Side-chain swaps in a minibinder against a putative quinol monooxygenase

The target was a putative quinol monooxygenase from Bacillaceae: MKYGLYGKLVAAEGKRTQLAEIMTNVASFMNEVEGCELYIVNQTDEEPDAICVFEVWKDAEAHQSSLSLETTRNLIAQAKPILEDVQRIHTLETVAGKGIN

The starting binder was: GKYLSKEEIKKVAKKILKKYLKEAENAKTNEEKNKIADKEQKELEKVYKKNGLKLKSEDPDDELDMLFFYPFLLKMFGYKALLKLFDQ

Co-folded model of the target and the binder:
């Protein structure tokens, strides 16, 4: 069963655009990450500091192992000074979806 | 005022991180995992502020700044991923 995640990254006041740019680069690099099947970065006017991310991975281990990747560590270094909070909202079993197979 | 040395603060921070990593191992829900990491962050904040440290450093090589970021890593990747990182 595929491993799904919905999470929220909260930027420091006035820094959401910078965080979105960082996360855009992350989403682009995920095309090279085996085991990552979906990585969608979203923002909403309802939460002006928040970036919301939907992810689908082949399994939980693939997601856990992504922390050891150089690109993930580079992202962490870039986000660190502007990241105010993180929330894990849902851990999901992905049952079906258009755009994932 | 008298502050702990950077090495003393590092030891205190690592002790806090290890304590909360063990708590996170037993968490069943994302709400519990988030709360455990939030407690960890607040405990680290108290130690760092009491010793005159900035909470967000622009120095990428600052080990104390990286240790301060571990509660966010715990939320992002979970305790199993951090166990591998912490054992190094």
């Amino acid at each position: 069963m595929k491993y799904g995640l919905y999470g929220k990254l909260v930027a420091a006041e006035g820094k959401r655009t910078q965080l979105a740019e960082i996360m855009t680069n992350v989403a682009s690099f995920m095309n090279e990450v085996e085991g990552c099947e979906l990585y969608i970065v979203n923002q909403t006017d309802e939460e002006p500091d928040a970036i919301c991310v939907f992810e689908v991975w082949k399994d939980a281990e693939a997601h856990q192992s992504s922390l050891s990747l150089e690109t993930t560590r580079n992202l962490i270094a870039q986000a660190k000074p502007i990241l105010e909070d993180v929330q894990r909202i849902h851990t999901l079993e992905t049952v079906a979806g258009k755009g994932i197979n | 005022g008298k502050y702990l040395s950077k090495e003393e603060i590092k030891k205190v921070a690592k002790k806090i991180l290890k304590k909360y990593l063990k708590e996170a191992e037993n968490a069943k829900t994302n709400e519990e995992k988030n709360k455990i990491a939030d407690k960890e962050q607040k405990e680290l904040e108290k130690v760092y502020k009491k010793n005159g440290l900035k909470l967000k450093s622009e120095d990428p090589d600052d080990e104390l700044d990286m240790l301060f970021f571990y509660p966010f890593l715990l939320k992002m990747f979970g305790y199993k991923a951090l166990l591998k990182l912490f054992d190094q």

Every structure and every verdict on binding here came from a computed prediction, not a measurement.

Round 1 swapped binder F to N at position 77 and K to M at position 80. F77 had rested against target L67 and I76, and binder K80 against target Q64. When these swaps entered the starting design, predicted binding weakened, so the start remained the incumbent, the best design so far. The pose shifted, with N77 hydrogen bonding to target Y3 and both new residues bonding through their backbones to target Q64. Removing a ring from a hydrophobic patch may have contributed.

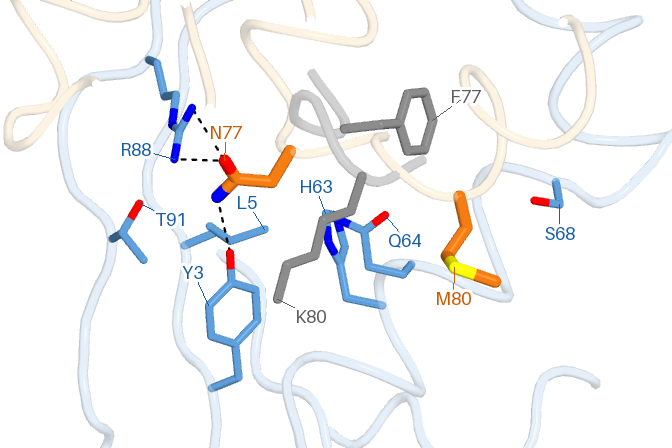
F to N at position 77 and K to M at position 80 near target Y3, Q64 and R88, with old side chains gray, new ones orange and target residues blue. In every panel, a dashed line is a polar contact in that particular model; some don't hold up in repeat predictions, and the text doesn't count them.

Round 2 swapped P to L at loop position 60 and F to Y at position 68 in helix 3, neither in steady contact with the target. The pair seemed to help modelled binding and was kept. The new residues made no steady contact either, so the cause was unclear, although binder N30 gained a hydrogen bond to the backbone of target I89.

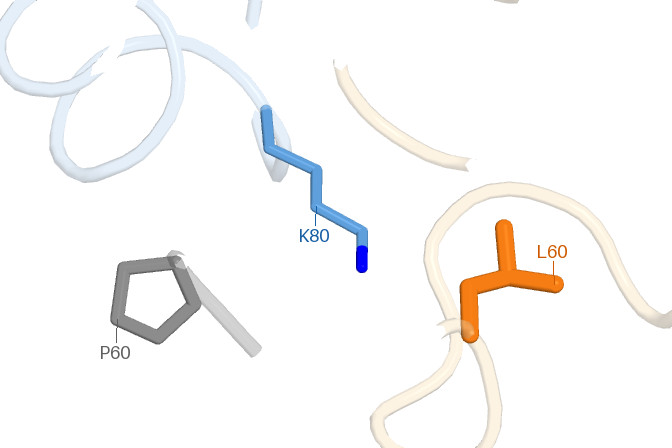
P to L at position 60 near target K80, with the old binder laid onto the new pose.

Round 3 swapped N to D at position 30 in helix 2, where asparagine had touched target R88 and hydrogen bonded to I89 and T91. In predicted binding, this made the design superior to the incumbent, which it replaced. D30 formed a salt bridge with target R88, touched H90, and hydrogen bonded to both the side chain and backbone of T91. Aspartate probably suited the site by adding a complementary charge without adding bulk.

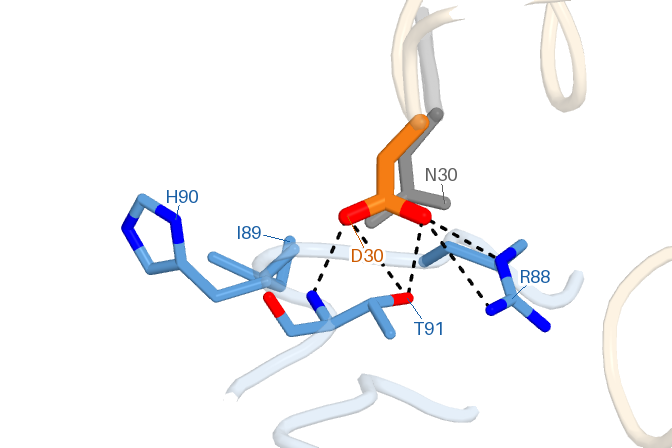
N to D at position 30 beside target R88, H90 and T91.

Round 4 swapped K to E at position 33 and M to L at position 66. K33 had lain against target R88 despite their like charges, and M66 against target L69, T72 and I76. With both introduced, predicted binding fell sharply, and they were dropped. E33 made a salt bridge with target R88, but L66 only grazed target K80. Losing methionine's flexible reach may have outweighed the new charge pair.

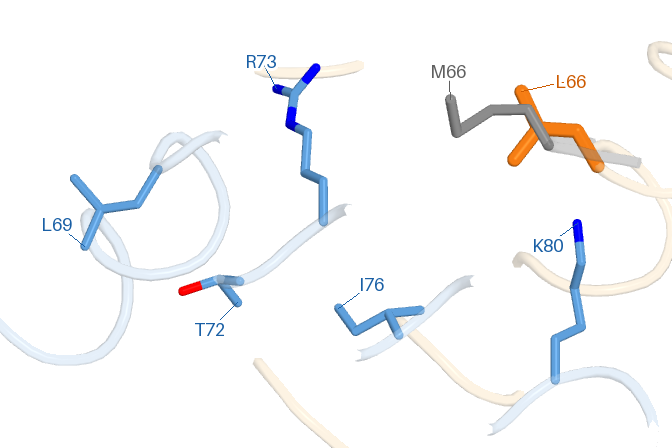
M to L at position 66 near target L69, T72, I76 and K80.

Round 5 swapped D to Y at position 30 and Q to N at position 88. D30 had held target R88 and T91, while the binder's terminal Q88 had brushed target L69. The pair appeared to hurt modelled binding badly and was discarded. Y30 still touched target R88 and T91 but made no salt bridge or hydrogen bonds, probably a greater loss than the faint terminal contact.

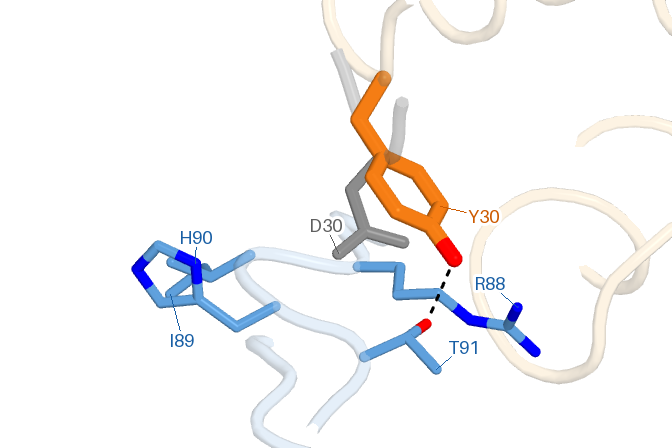
D to Y at position 30 beside target R88 and T91.

Round 6 swapped G to K at loop position 78 and L to Y at position 85 in helix 4. G78 had grazed target R88, and L85 had covered target L67, S68 and L69. For expected binding, the result was far inferior to the incumbent. K78 met target Q64, while Y85 had no steady partner. Tyrosine may have been too bulky, or the loop may have needed glycine's flexibility.

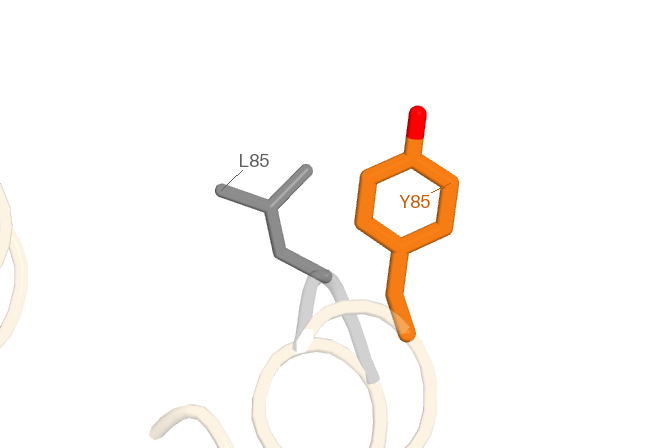
L to Y at position 85, with the old binder laid onto the new pose.

Round 7 swapped D to L at position 30, the partner of target R88 and T91, and K to P at position 80, which had touched target Q64. When both entered the incumbent, predicted binding was greatly weakened. No reliable pose emerged, so contacts could not explain why. In general, leucine cannot form a salt bridge, and proline can disturb a helix.

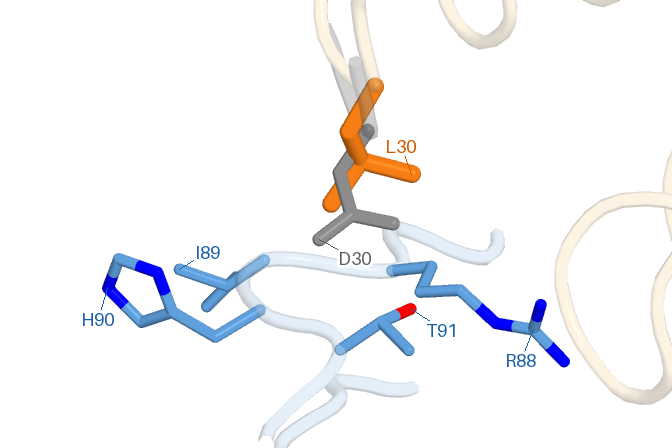
D to L at position 30, drawn with target R88 through T91.

Round 8 swapped A to G at position 37 in helix 2 and D to A at position 65 in helix 3. A37 had no steady contact, whereas D65 had a salt bridge with target K80. The pair seemed to help computed binding and joined the incumbent. A65 only skimmed target I76 and K80, and G37 had no steady partner, but binder Q41 gained a hydrogen bond to the backbone of target E84, and binder K56 reached target P81. Smaller residues perhaps let their neighbors settle closer, though neither swap could be credited alone.

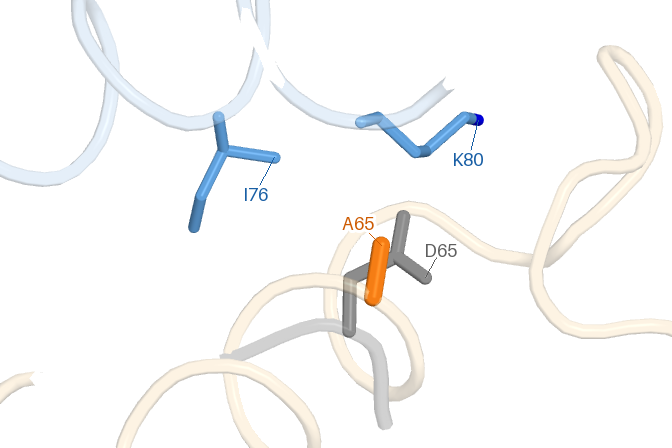
D to A at position 65 near target I76 and K80.

Round 9 swapped A to K at position 81 in helix 4, where alanine had sat against target Q64 and L67. In predicted binding, this left the design far behind the incumbent. K81 lost both contacts and merely brushed target S65, suggesting that a long, charged side chain did not fit there.

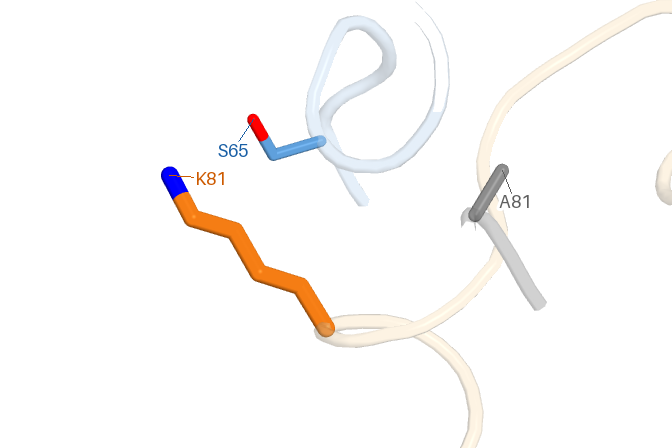
A to K at position 81 near target S65, with the old binder laid onto the new pose.

Round 10 swapped F to Y at position 69 in helix 3, whose ring had lain among target I76, A79, K80 and L83. With tyrosine introduced, predicted binding was essentially unchanged, and F69 stayed. Y69 retained target I76 and K80 but added no hydrogen bond, so the ring probably did the work.

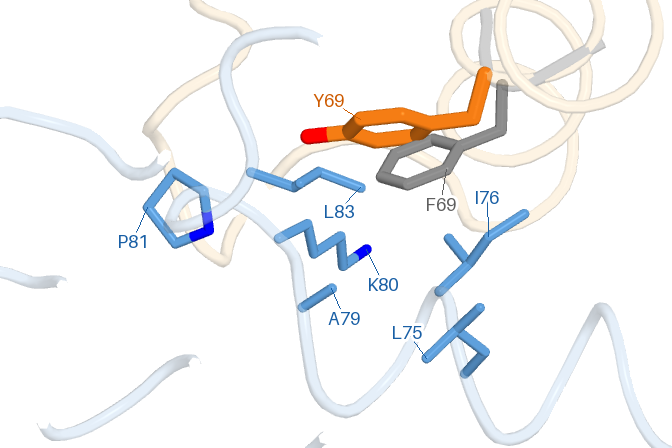
F to Y at position 69 among target I76, A79, K80 and L83.

Round 11 swapped A to V at position 65, which had lightly touched target I76 and K80. This seemed to hurt modelled binding, so alanine stayed. V65 pressed against target K80, but binder F69 lost target A79 and binder M76 lost its packing against target R88. A branched side chain, less suited to a helix, may have nudged its neighbors away.

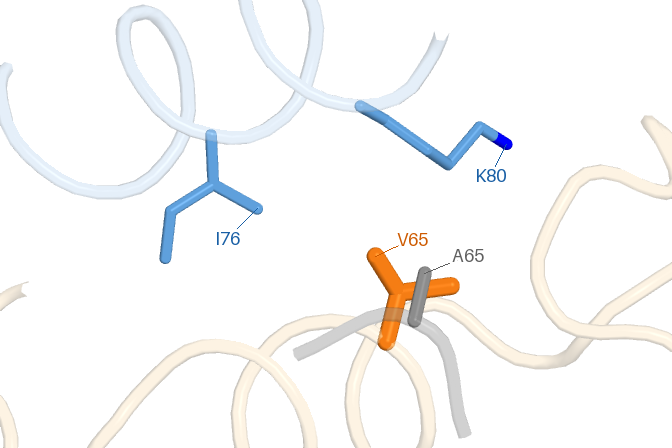
A to V at position 65 near target I76 and K80.

Round 12 swapped N to Y at position 34 and M to E at position 66. N34 had hydrogen bonded to target Q87 and the backbone of R88, while M66 had touched target L69, R73 and I76. As a binder, the variant was predicted to be far inferior to the incumbent. Y34 bonded to the target backbone from V86 to R88, but binder D30 lost part of its hold, and E66 kept only target I76. Crowding beside the strand or charge on a largely hydrophobic patch could have been responsible.

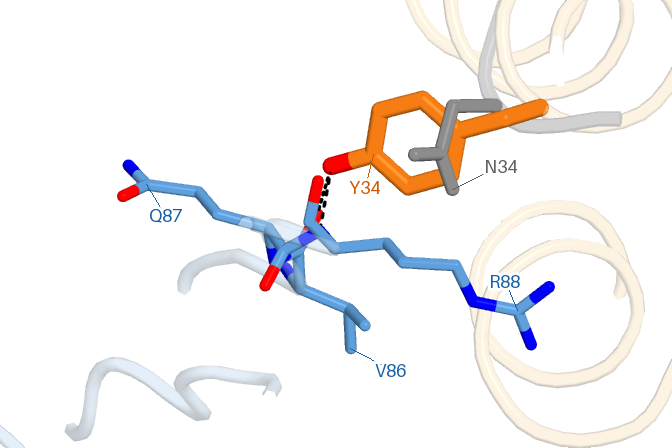
N to Y at position 34 beside target V86, Q87 and R88, with the old binder laid onto the new pose.

Round 13 swapped D to N at position 30 and M to A at position 76. D30 had paired with target R88, and M76 had lain against target V86 and R88. When the two were introduced, computed binding weakened greatly. N30 kept a hydrogen bond to target T91 without the salt bridge, and A76 kept only a backbone bond to target R88. Both losses plausibly mattered, since round 3 had already favored aspartate.

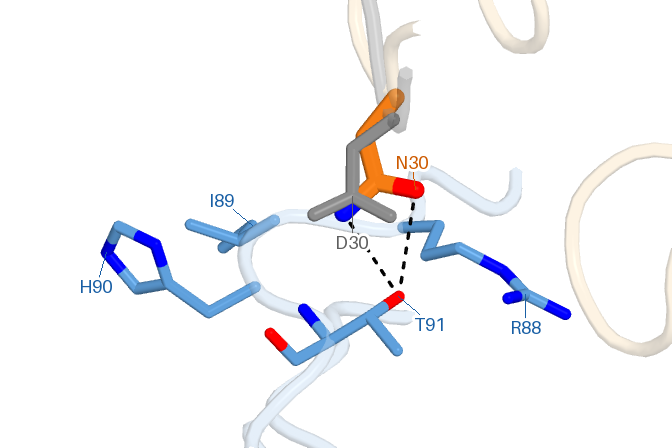
D to N at position 30 beside target R88, H90 and T91.

Round 14 swapped K to H at position 75 in helix 3. Lysine had made a salt bridge with target D85 and hydrogen bonds with target V86 and R88. The swap appeared to hurt predicted binding severely. The pose shifted, placing H75 against target L5, G7 and R88. Histidine, shorter and mostly neutral, probably could not replace lysine's link to the strand.

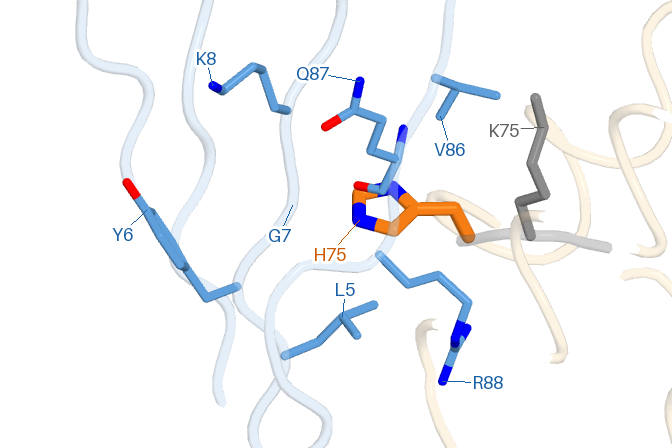
K to H at position 75 near target L5, G7, V86 and R88, with the old binder laid onto the new pose.

Round 15 swapped L to K at position 60 and F to H at position 77. L60 had grazed target K80, and F77 had rested on target H63 and L67. In expected binding, the design fell far below the incumbent. K60 had no steady contact and H77 kept the same partners, so the contacts explained little. A more polar ring, or repulsion from target K80, may have contributed.

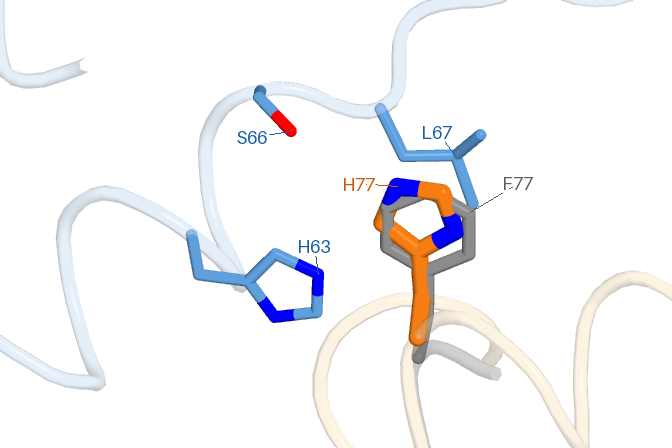
F to H at position 77 beside target H63, S66 and L67.

Round 16 swapped L to M at position 85, which had covered target L67, S68 and L69. With methionine in place, modelled binding was about the same, and leucine was retained. M85 touched the same residues, suggesting that either aliphatic side chain could fill the site.

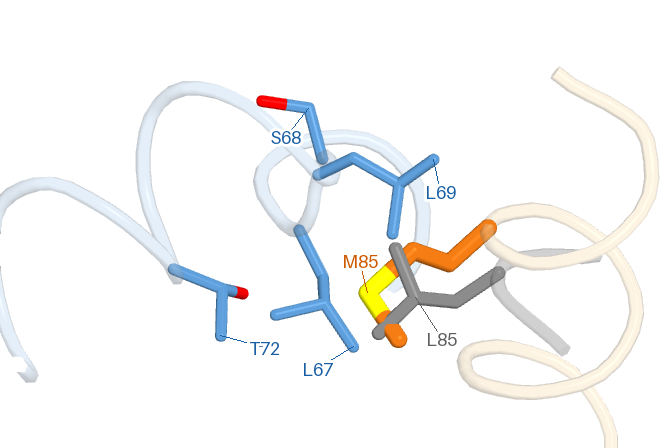
L to M at position 85 beside target L67, S68 and L69.

Round 17 swapped N to Q at position 34 and F to Y at position 72. N34 had bonded to target Q87 and R88, and F72 had spanned target L83 through V86. The pair seemed to hurt predicted binding greatly and was dropped. Y72 kept those contacts and bonded to the backbone of target E84, while Q34 bonded to the target backbone but lost Q87. Binder D30 and K33 also lost packing against target R88, so the longer amide may have disturbed helix 2, though its effect was not isolated.

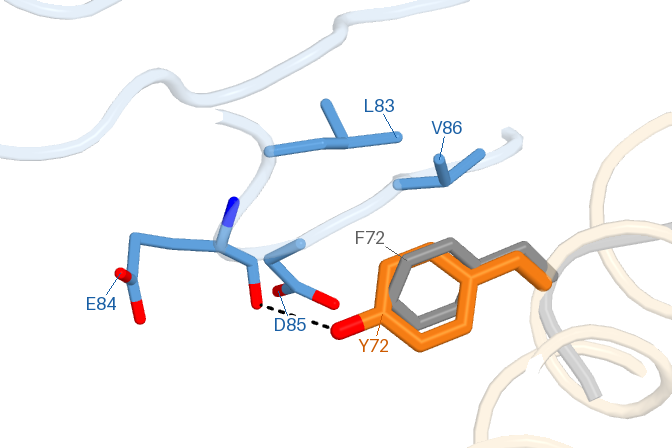
F to Y at position 72 along target L83 through V86.

The best design was the incumbent from round 8, predicted to bind far better than the start. It carried N to D at position 30, A to G at 37, P to L at 60, D to A at 65 and F to Y at 68.

Its sequence was: GKYLSKEEIKKVAKKILKKYLKEAENAKTDEEKNKIGDKEQKELEKVYKKNGLKLKSEDLDDELAMLYFYPFLLKMFGYKALLKLFDQ

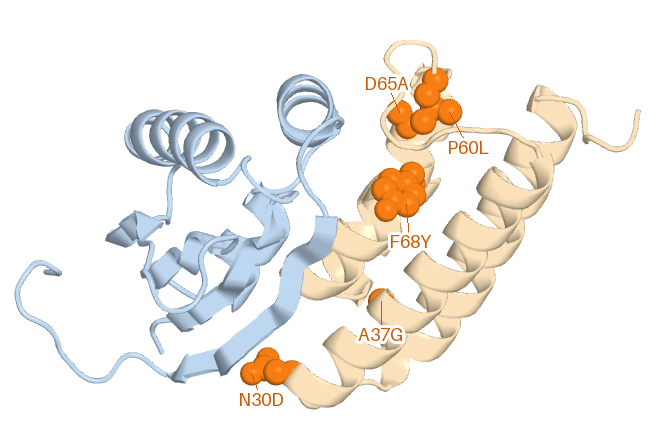
The final complex, with the target pale blue, the binder pale orange and side chains that differ from the start as orange spheres.

The predictions favored closely fitted polar partners along the target strand from E84 to T91: aspartate at binder position 30 for target R88 and T91, lysine at 75 for target D85 and, less certainly, asparagine at 34 for target Q87. Beside these, they favored a hydrophobic face of binder M66, F69, F72, M76, F77 and L85 over target L67, L69, I76, L83 and V86, although much of that evidence came from paired swaps. Tyrosine at binder position 69 and methionine at 85 were tolerated, while small alanines did best at 65 and 81. The changes to avoid, as modelled, were enlarging those alanines, removing the charges at 30 or 75, and putting strongly polar residues into the hydrophobic face.